Interviewer: The target is a CHRD domain-containing protein from Salegentibacter echinorum: MMKLRTNILILGTICLSLLLSCKKEVKEEINELNGTATITLSNDEKIDFKTTFTTNISASDKKLEVGLSNSLDGIMIYLMLSSNETLAPGIHKGYIVIKPIDNPSLISETYNSQNYQKDEFSNQGYSELIITNMENHKIKGTFSGVLYSKKGKKIIVNDGKFNIKVNDEI

The starting minibinder is: SKEKRKKILKKMKKVLRKEFGADADDFVDEFLELNGDDFDDEDNPVFGSIGFFIFVLMENLKVFLKKRGVPASEETLNKIQKAIQ

Modelled complex:
């Protein structure tokens, strides 16, 4: 019959089970993951971005897309990294967008690292995105770029860093 | 493509009517007011990524709901985002 006689014999080993329960709680905290990024603009202004939403991070074996926001400054950043092979640490093709998401916003125009502009015409955006670490369902990296708006205004992104958590499979 | 973006906006309007009632039209109007130059631009490299377009939609939705004092959980927002994809 199911009578609990484990109380005495298991006292020493139950402590080990309790440790496993603590690990379980830690795992649950890890599963509630956020994305963050920081940038330094050409005027030395530093801006932080974040998300608490897992749906703002889309990852596959060949592509990573991340959308992060700064509500105080009314802006978002978008990072896209792609590879012809499975994503791995190293330099990747991709691009950067910084966009107003509120009114007022720190910026009045959308800036991107691709070529918006036909200028005088010679302005071409630039981005360099680097994955520095991919383990434990986290992707960390750095980025920099030259971003242009439709009106030909320029923002230089220096010292970009991102740290994101991804779903189970990368 | 611009046609794909229009379809996603139609889905958003539908989902918002279901989740929040009549304010769906106000959201689409405000979204286009903020993003109309990028939305209408066929050569726009930014909205050429559907992933980015959806992120902008969802960020603007979060701002819209906050300004109106409408509570929306992360679960509700994730549901909306999945429904428009």
């Amino acid at each position: 019959m199911m009578k609990l006689r484990t109380n005495i014999l298991i006292l020493g080993t139950i402590c080990l089970s309790l440790l496993l329960s603590c690990k379980k709680e830690v795992k649950e905290e890890i599963n509630e993951l956020n994305g963050t990024a920081t940038i330094t603009l050409s005027n030395d202004e530093k801006i932080d971005f974040k998300t608490t939403f897992t749906t703002n991070i889309s990852a596959s074996d060949k592509k990573l897309e991340v959308g992060l926001s700064n509500s105080l400054d009314g802006i978002m950043i978008y990072l896209m990294l792609s590879s012809n092979e499975t994503l791995a640490p190293g330099i990747h093709k991709g691009y950067i967008v910084i966009k107003p998401i509120d009114n007022p916003s720190l910026i009045s125009e959308t800036y991107n690292s691709q070529n918006y502009q036909k200028d005088e015409f010679s302005n071409q955006g630039y981005s360099e995105l680097i994955i520095t670490n991919m383990e434990n369902h986290k992707i960390k990296g750095t980025f920099s770029g030259v971003l242009y708006s439709k009106k030909g205004k320029k923002i230089i992104v220096n010292d970009g860093k991102f740290n994101i958590k991804v779903n189970d499979e990368i | 493509s611009k046609e794909k973006r229009k379809k996603i906006l139609k889905k958003m309007k539908k989902v918002l009517r279901k989740e929040f009632g009549a304010d769906a039209d106000d959201f689409v109007d405000e979204f286009l007011e903020l993003n109309g130059d990028d939305f209408d631009d066929e050569d726009n490299p930014v909205f050429g990524s559907i992933g980015f377009f959806i992120f902008v939609l969802m960020e603007n939705l979060k701002v819209f709901l906050k300004k109106r004092g409408v509570p929306a959980s992360e679960e509700t927002l994730n549901k909306i985002q999945k429904a428009i994809q």

Designer: Every structure and binding outcome here is computed, not measured.

Interviewer: The first mutant changes binder Asp37 to Gln, Asn44 to His, Phe55 to Tyr and Lys62 to Gln. On the target, Asp37 reaches Lys150, Asn44 grazes Tyr116, Phe55 covers Asn56, Glu65, Val66, Gly67 and Tyr78, and Lys62 meets Phe53. Should these enter affinity maturation?

Designer: No, predicted binding falls sharply, so the start remains our reference. Tyr55 keeps only target Asn56, and Gln37 loses Lys150. The added hydroxyl may fit poorly, though four mutations share the blame.

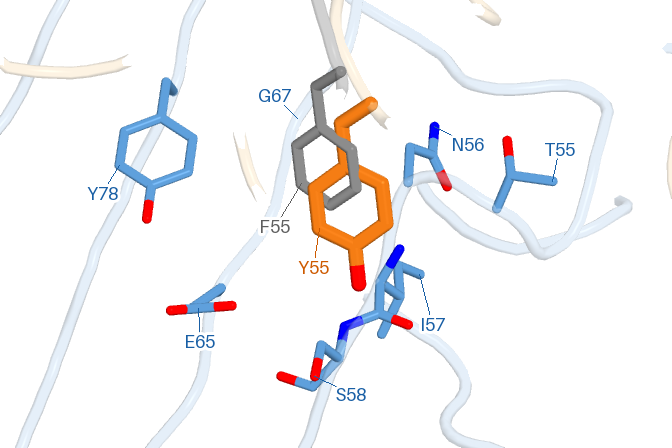
Phe55 to Tyr near target Asn56 and Tyr78, with the old side chain gray, the new orange and target residues blue. Each close-up shows one of several predicted models, with close polar atoms joined by dashes; a bond that most other predictions lack is treated as absent in the text.

Interviewer: Do Phe55 to Leu, on that same patch, and Val63 to Met, against target Asp102, sacrifice binding strength?

Designer: No, predicted strength is preserved, and the reference stays. The pose shifts, with Leu55 on target Asn56, Gly67 and Met76, and Met63 on Asp102. Leucine's hydrophobic packing apparently suffices here.

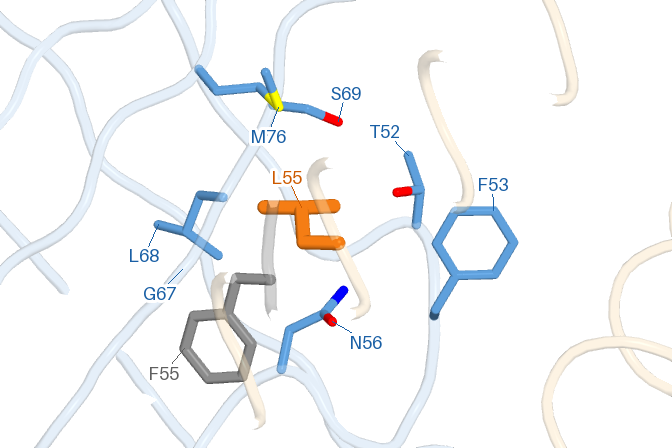
Phe55 to Leu near target Asn56, Gly67 and Met76.

Interviewer: Binder Phe52 contacts target Met76, Tyr78, Val97 and Lys99, sharing the last with binder Val56. Does binding rise after Phe52 to Pro and Val56 to Phe?

Designer: No, it is predicted to fall. Phe56 reaches Met76 and Lys99, but Pro52 retains only Tyr78. Proline probably cannot replace the broad aromatic surface.

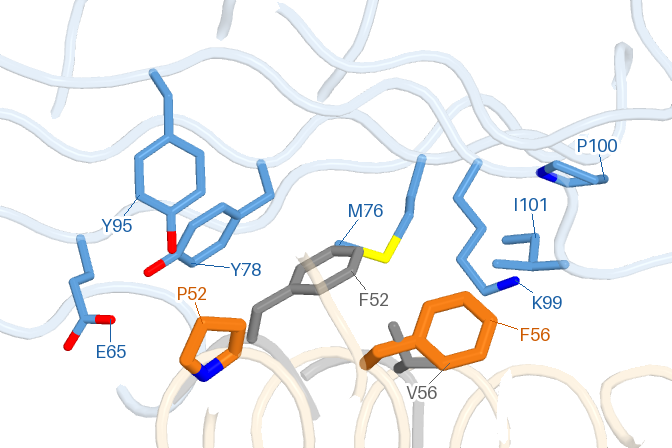
Phe52 to Pro and Val56 to Phe near target Met76, Tyr78 and Lys99.

Interviewer: Binder Ser49 hydrogen-bonds to target Glu65 and Tyr78, while binder Thr76 has no stable partner. Do Ser49 to Pro and Thr76 to Ser compromise recognition?

Designer: No, modelled recognition improves, making this the reference. Pro49 rests against target Tyr78 and Tyr95, while Ser76 stays unengaged. Proline's ring plausibly suits those aromatic faces.

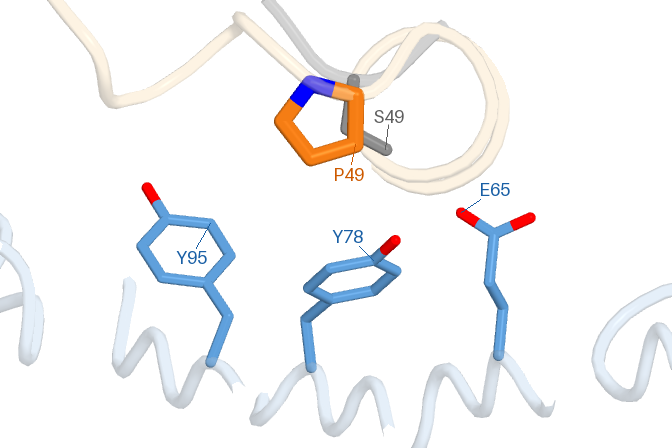
Ser49 to Pro near target Glu65, Tyr78 and Tyr95.

Interviewer: Imagine Lys18 to Arg, Asp37 to Gly, Glu59 to Trp and Val63 to Thr. Lys18 is unengaged, Asp37 grazes target Lys150, Glu59 touches Met76 and Ile101, and Val63 meets Asp102. How would affinity compare?

Designer: Predicted affinity is far below the reference. Trp59 contacts target Ser69 and Ile101, the binder moves, and polar links to Lys99, Lys150 and Tyr95 disappear. Tryptophan's bulk may contribute.

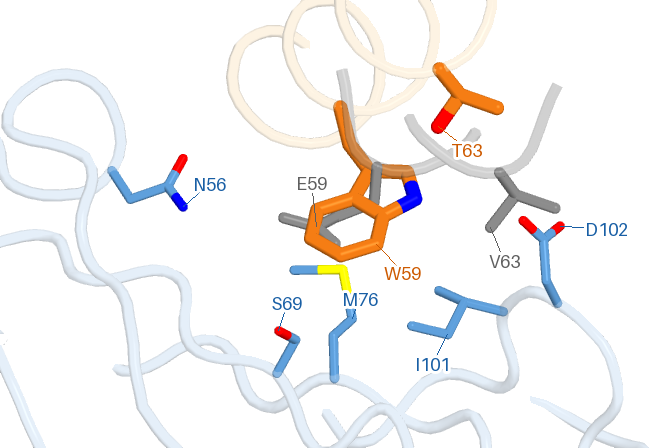
Glu59 to Trp and Val63 to Thr near target Ser69, Ile101 and Asp102.

Interviewer: Binder Gly51 brushes target Glu65 and Tyr78, and binder Glu74 touches target Phe53. Are Gly51 to Asn and Glu74 to Lys harmful or helpful?

Designer: Helpful, by prediction, and both join the reference. Asn51 hydrogen-bonds to Glu65, while Lys74 gains a salt bridge with target Glu32 and a hydrogen bond to Thr52's backbone. Each complements an acidic group, so either could be responsible.

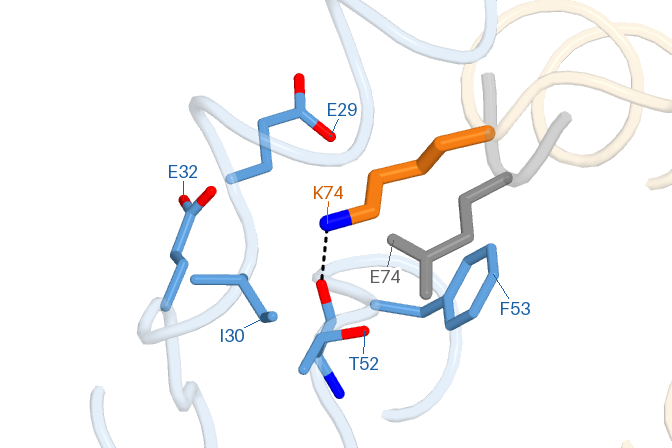
Glu74 to Lys near target Glu32, Thr52 and Phe53.

Interviewer: Take Asp43 to Glu, Pro49 to Ser, Asn60 to Phe and Gln81 to Asn. Asp43 is unengaged, Pro49 touches target Tyr78 and Tyr95, Asn60 grazes Ile101, and Gln81 hydrogen-bonds to Thr55. Should these enter affinity maturation?

Designer: Yes, predicted binding improves, and this becomes the reference. In a shifted pose, Phe60 lies against target Asp102, Ser49 regains Glu65, and Asn81 keeps Thr55 while adding Phe53. The new packing may outweigh losing proline's.

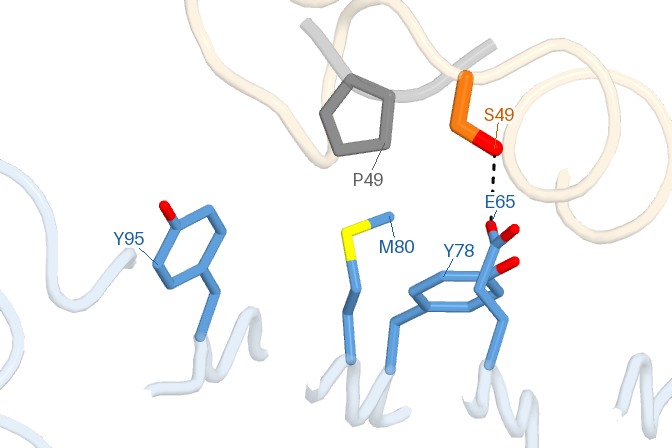
Pro49 to Ser near target Glu65, Tyr78 and Tyr95.

Interviewer: Consider Asn35 to Ala, Phe52 to Met, Val56 to Ala and Met58 to Phe. Their target partners are, respectively, Lys99; Tyr78 and Val97; Met76 and Lys99; and Phe53. Is strength sacrificed?

Designer: Yes, heavily, in the prediction. Ala35 loses the Lys99 hydrogen bond and Ala56 loses Met76, although Met52 and Phe58 still reach their partners. Trimming two side chains may loosen the fit.

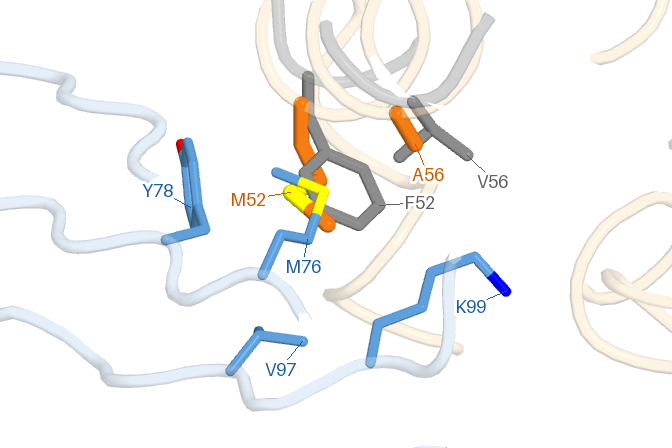
Phe52 to Met and Val56 to Ala near target Met76, Tyr78 and Lys99.

Interviewer: Binder Asn35 holds target Lys99, and binder Phe55 now spans target Asn56, Gly67, Leu68, Met76 and Tyr78. Does binding rise after Asn35 to Phe and Phe55 to Leu?

Designer: No, computed binding drops steeply. Phe35 lies along target Lys99 through Ile101 without the hydrogen bond, and Leu55 keeps only Asn56. Leucine's earlier tolerance apparently depends on the surrounding sequence.

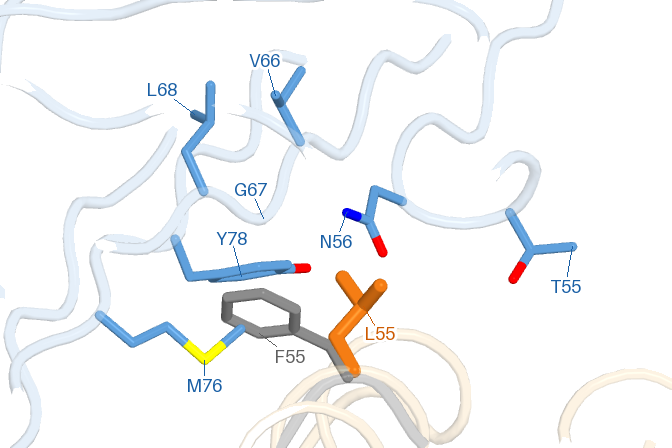
Phe55 to Leu near target Asn56, Leu68 and Tyr78.

Interviewer: Binder Asp37's backbone hydrogen-bonds to target Lys150, and binder Lys62 bonds to target Thr52. Do Asp37 to Glu and Lys62 to Arg compromise recognition?

Designer: No, predicted recognition is unaffected, and the reference stands. Glu37 forms a salt bridge with Lys150, and Arg62 bonds to target Ser71. With charges conserved, one polar contact seemingly replaces another.

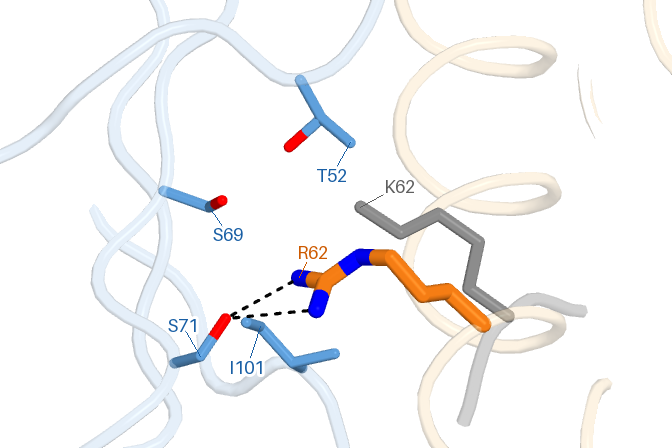
Lys62 to Arg near target Thr52 and Ser71.

Interviewer: Imagine Asn35 to Asp, Asp38 to Met, Phe52 to Tyr and Phe55 to Met. The first two hold target Lys99, Asp38 also bonds to Thr110, and both phenylalanines touch Tyr78. How would affinity compare?

Designer: Expected affinity is much lower. Tyr52 and Met55 still touch Tyr78, but Asp35 switches to Thr110 and Met38 disengages. Losing the salt bridge and hydrogen bond to Lys99 is one plausible cause.

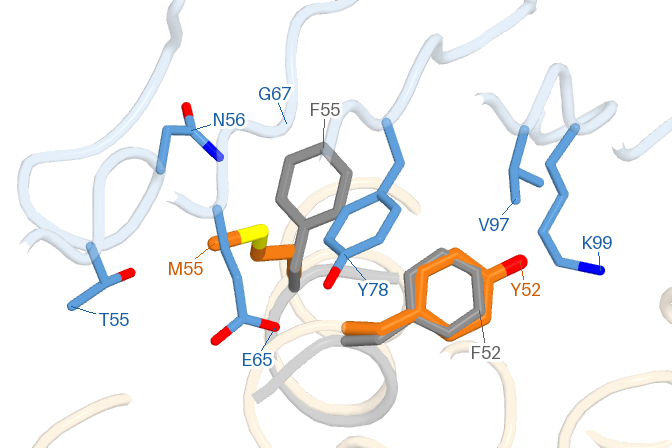
Phe55 to Met and Phe52 to Tyr near target Asn56, Tyr78 and Val97.

Interviewer: Binder Leu34 and Phe60 both touch target Asp102. Are Leu34 to Ala and Phe60 to Gln harmful or helpful?

Designer: Neither, by prediction, so they are not kept. Ala34 loses contact, while Gln60 hydrogen-bonds to target Ile101's backbone, perhaps compensating.

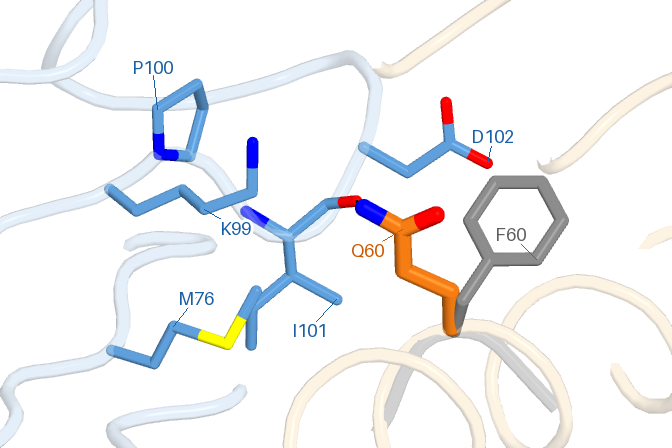
Phe60 to Gln near target Ile101 and Asp102.

Interviewer: Should Phe60 to Asn, beside target Asp102, and Asn81 to Arg, beside target Phe53 and Thr55, enter affinity maturation?

Designer: No, they weaken predicted binding. Asn60 only skims target Met76 and Ile101, and Arg81 bonds to Thr55's backbone but leaves Phe53. Reduced packing at either site could explain it.

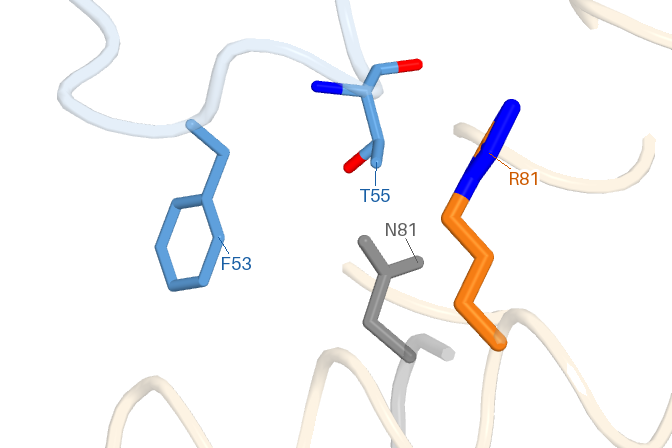
Asn81 to Arg near target Phe53 and Thr55.

Interviewer: Do Asn35 to Leu, at target Lys99, and Leu77 to Phe, at target Phe53, sacrifice strength?

Designer: No, modelled strength holds, leaving the reference unchanged. Phe77 keeps Phe53, while Leu35 scarcely reaches Lys99. The backbone of binder Leu34 bonds to that lysine instead, possibly covering the loss.

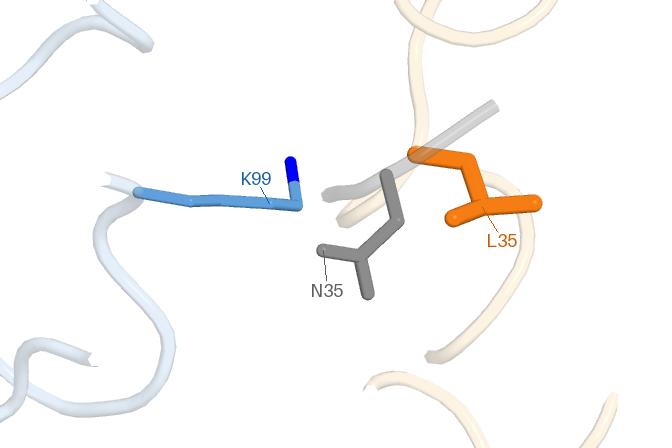
Asn35 to Leu near target Lys99.

Interviewer: Binder Leu34 meets target Asp102, and binder Val46 sits among target Tyr78, Met80, Tyr95 and Val97. Does binding rise after Leu34 to His and Val46 to Pro?

Designer: No, predicted binding stays flat, and neither is kept. His34 hydrogen-bonds to target Asp102 and Asn103. Pro46 retains all but Tyr78, probably preserving enough hydrophobic contact.

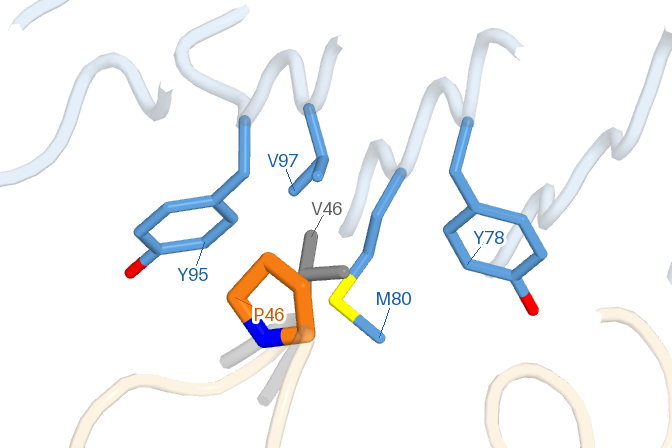
Val46 to Pro near target Met80, Tyr95 and Val97.

Interviewer: Binder Phe55 covers the patch around target Gly67, while binder Lys74 now lacks a stable partner. Do Phe55 to Gln and Lys74 to Pro compromise recognition?

Designer: Yes, predicted recognition suffers badly. Gln55 bonds to Gly67's backbone but loses target Leu68 and Tyr78. An amide may suit this patch poorly, and Pro74, also unengaged, may disturb its helix.

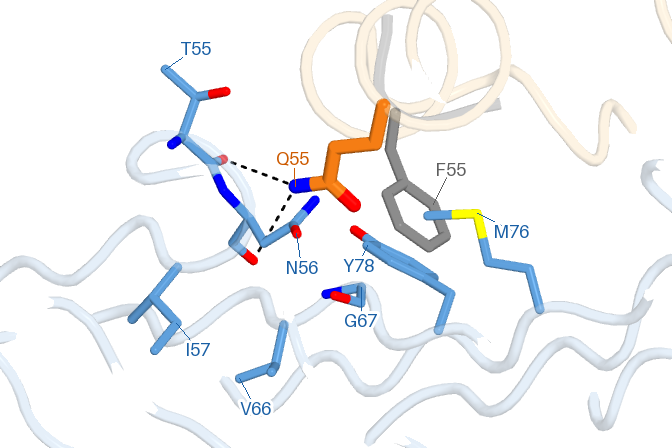
Phe55 to Gln near target Gly67, Met76 and Tyr78.

Interviewer: Are Leu34 to Arg, at target Asp102, and Phe52 to Ala, at target Tyr78 and Val97, harmful or helpful?

Designer: Harmful, the prediction suggests. Arg34 gains a salt bridge with Asp102, but Ala52 loses Val97 and the pose shifts. The charge pair apparently cannot offset the missing ring.

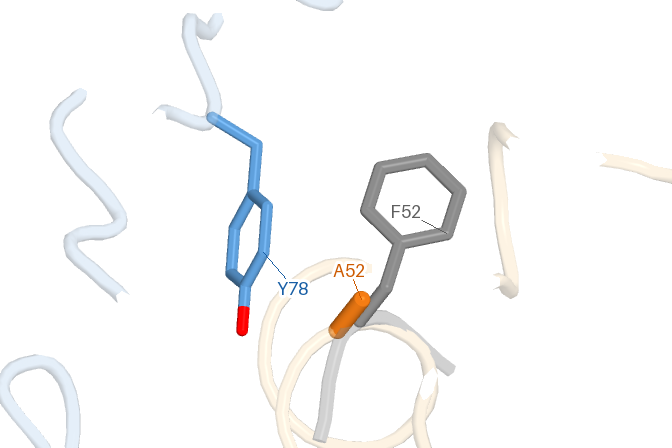
Phe52 to Ala near target Tyr78.

Interviewer: Which design is best overall?

Designer: The one carrying Asp43 to Glu, Gly51 to Asn, Asn60 to Phe, Glu74 to Lys, Thr76 to Ser and Gln81 to Asn, with Ser49 restored. It has a confidently modelled interface and is predicted to bind far better than the start: SKEKRKKILKKMKKVLRKEFGADADDFVDEFLELNGDDFDDEENPVFGSINFFIFVLMEFLKVFLKKRGVPASKESLNKINKAIQ

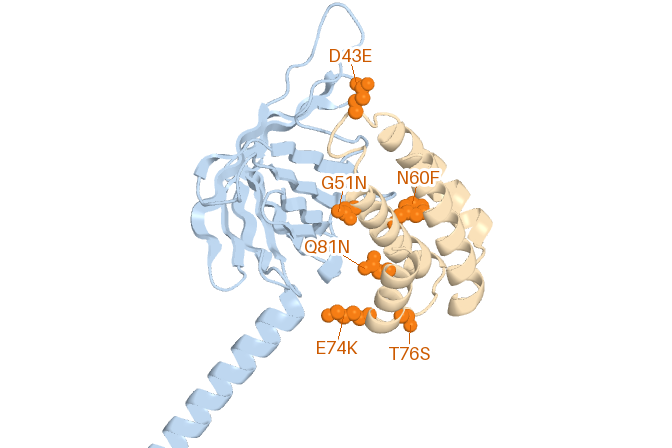
The final complex, with the target pale blue, the binder pale orange and side chains that differ from the start as orange spheres.

Interviewer: What does this target want from a binder?

Designer: The predictions favor a hydrophobic center, with binder Phe52, Phe55, Val46 and Val56 covering the target strands that carry Met76, Tyr78 and Val97. Around it they favor polar partners: binder Asn35 and Asp38 for target Lys99, and binder Ser49 and Asn51 for target Glu65. At the edges, binder position 60 seems to need enough reach for target Ile101 or Asp102, as Phe or Gln provides, and binder Asn81 suits target Phe53 and Thr55.

Because the mutations come in groups, single-residue lessons remain inferences. Binder position 34 looks permissive, as do charge-preserving swaps at 37 and 62. The predictions argue against shrinking Phe52, making Phe55 polar, putting bulk at 59, or leaving target Lys99 without polar partners.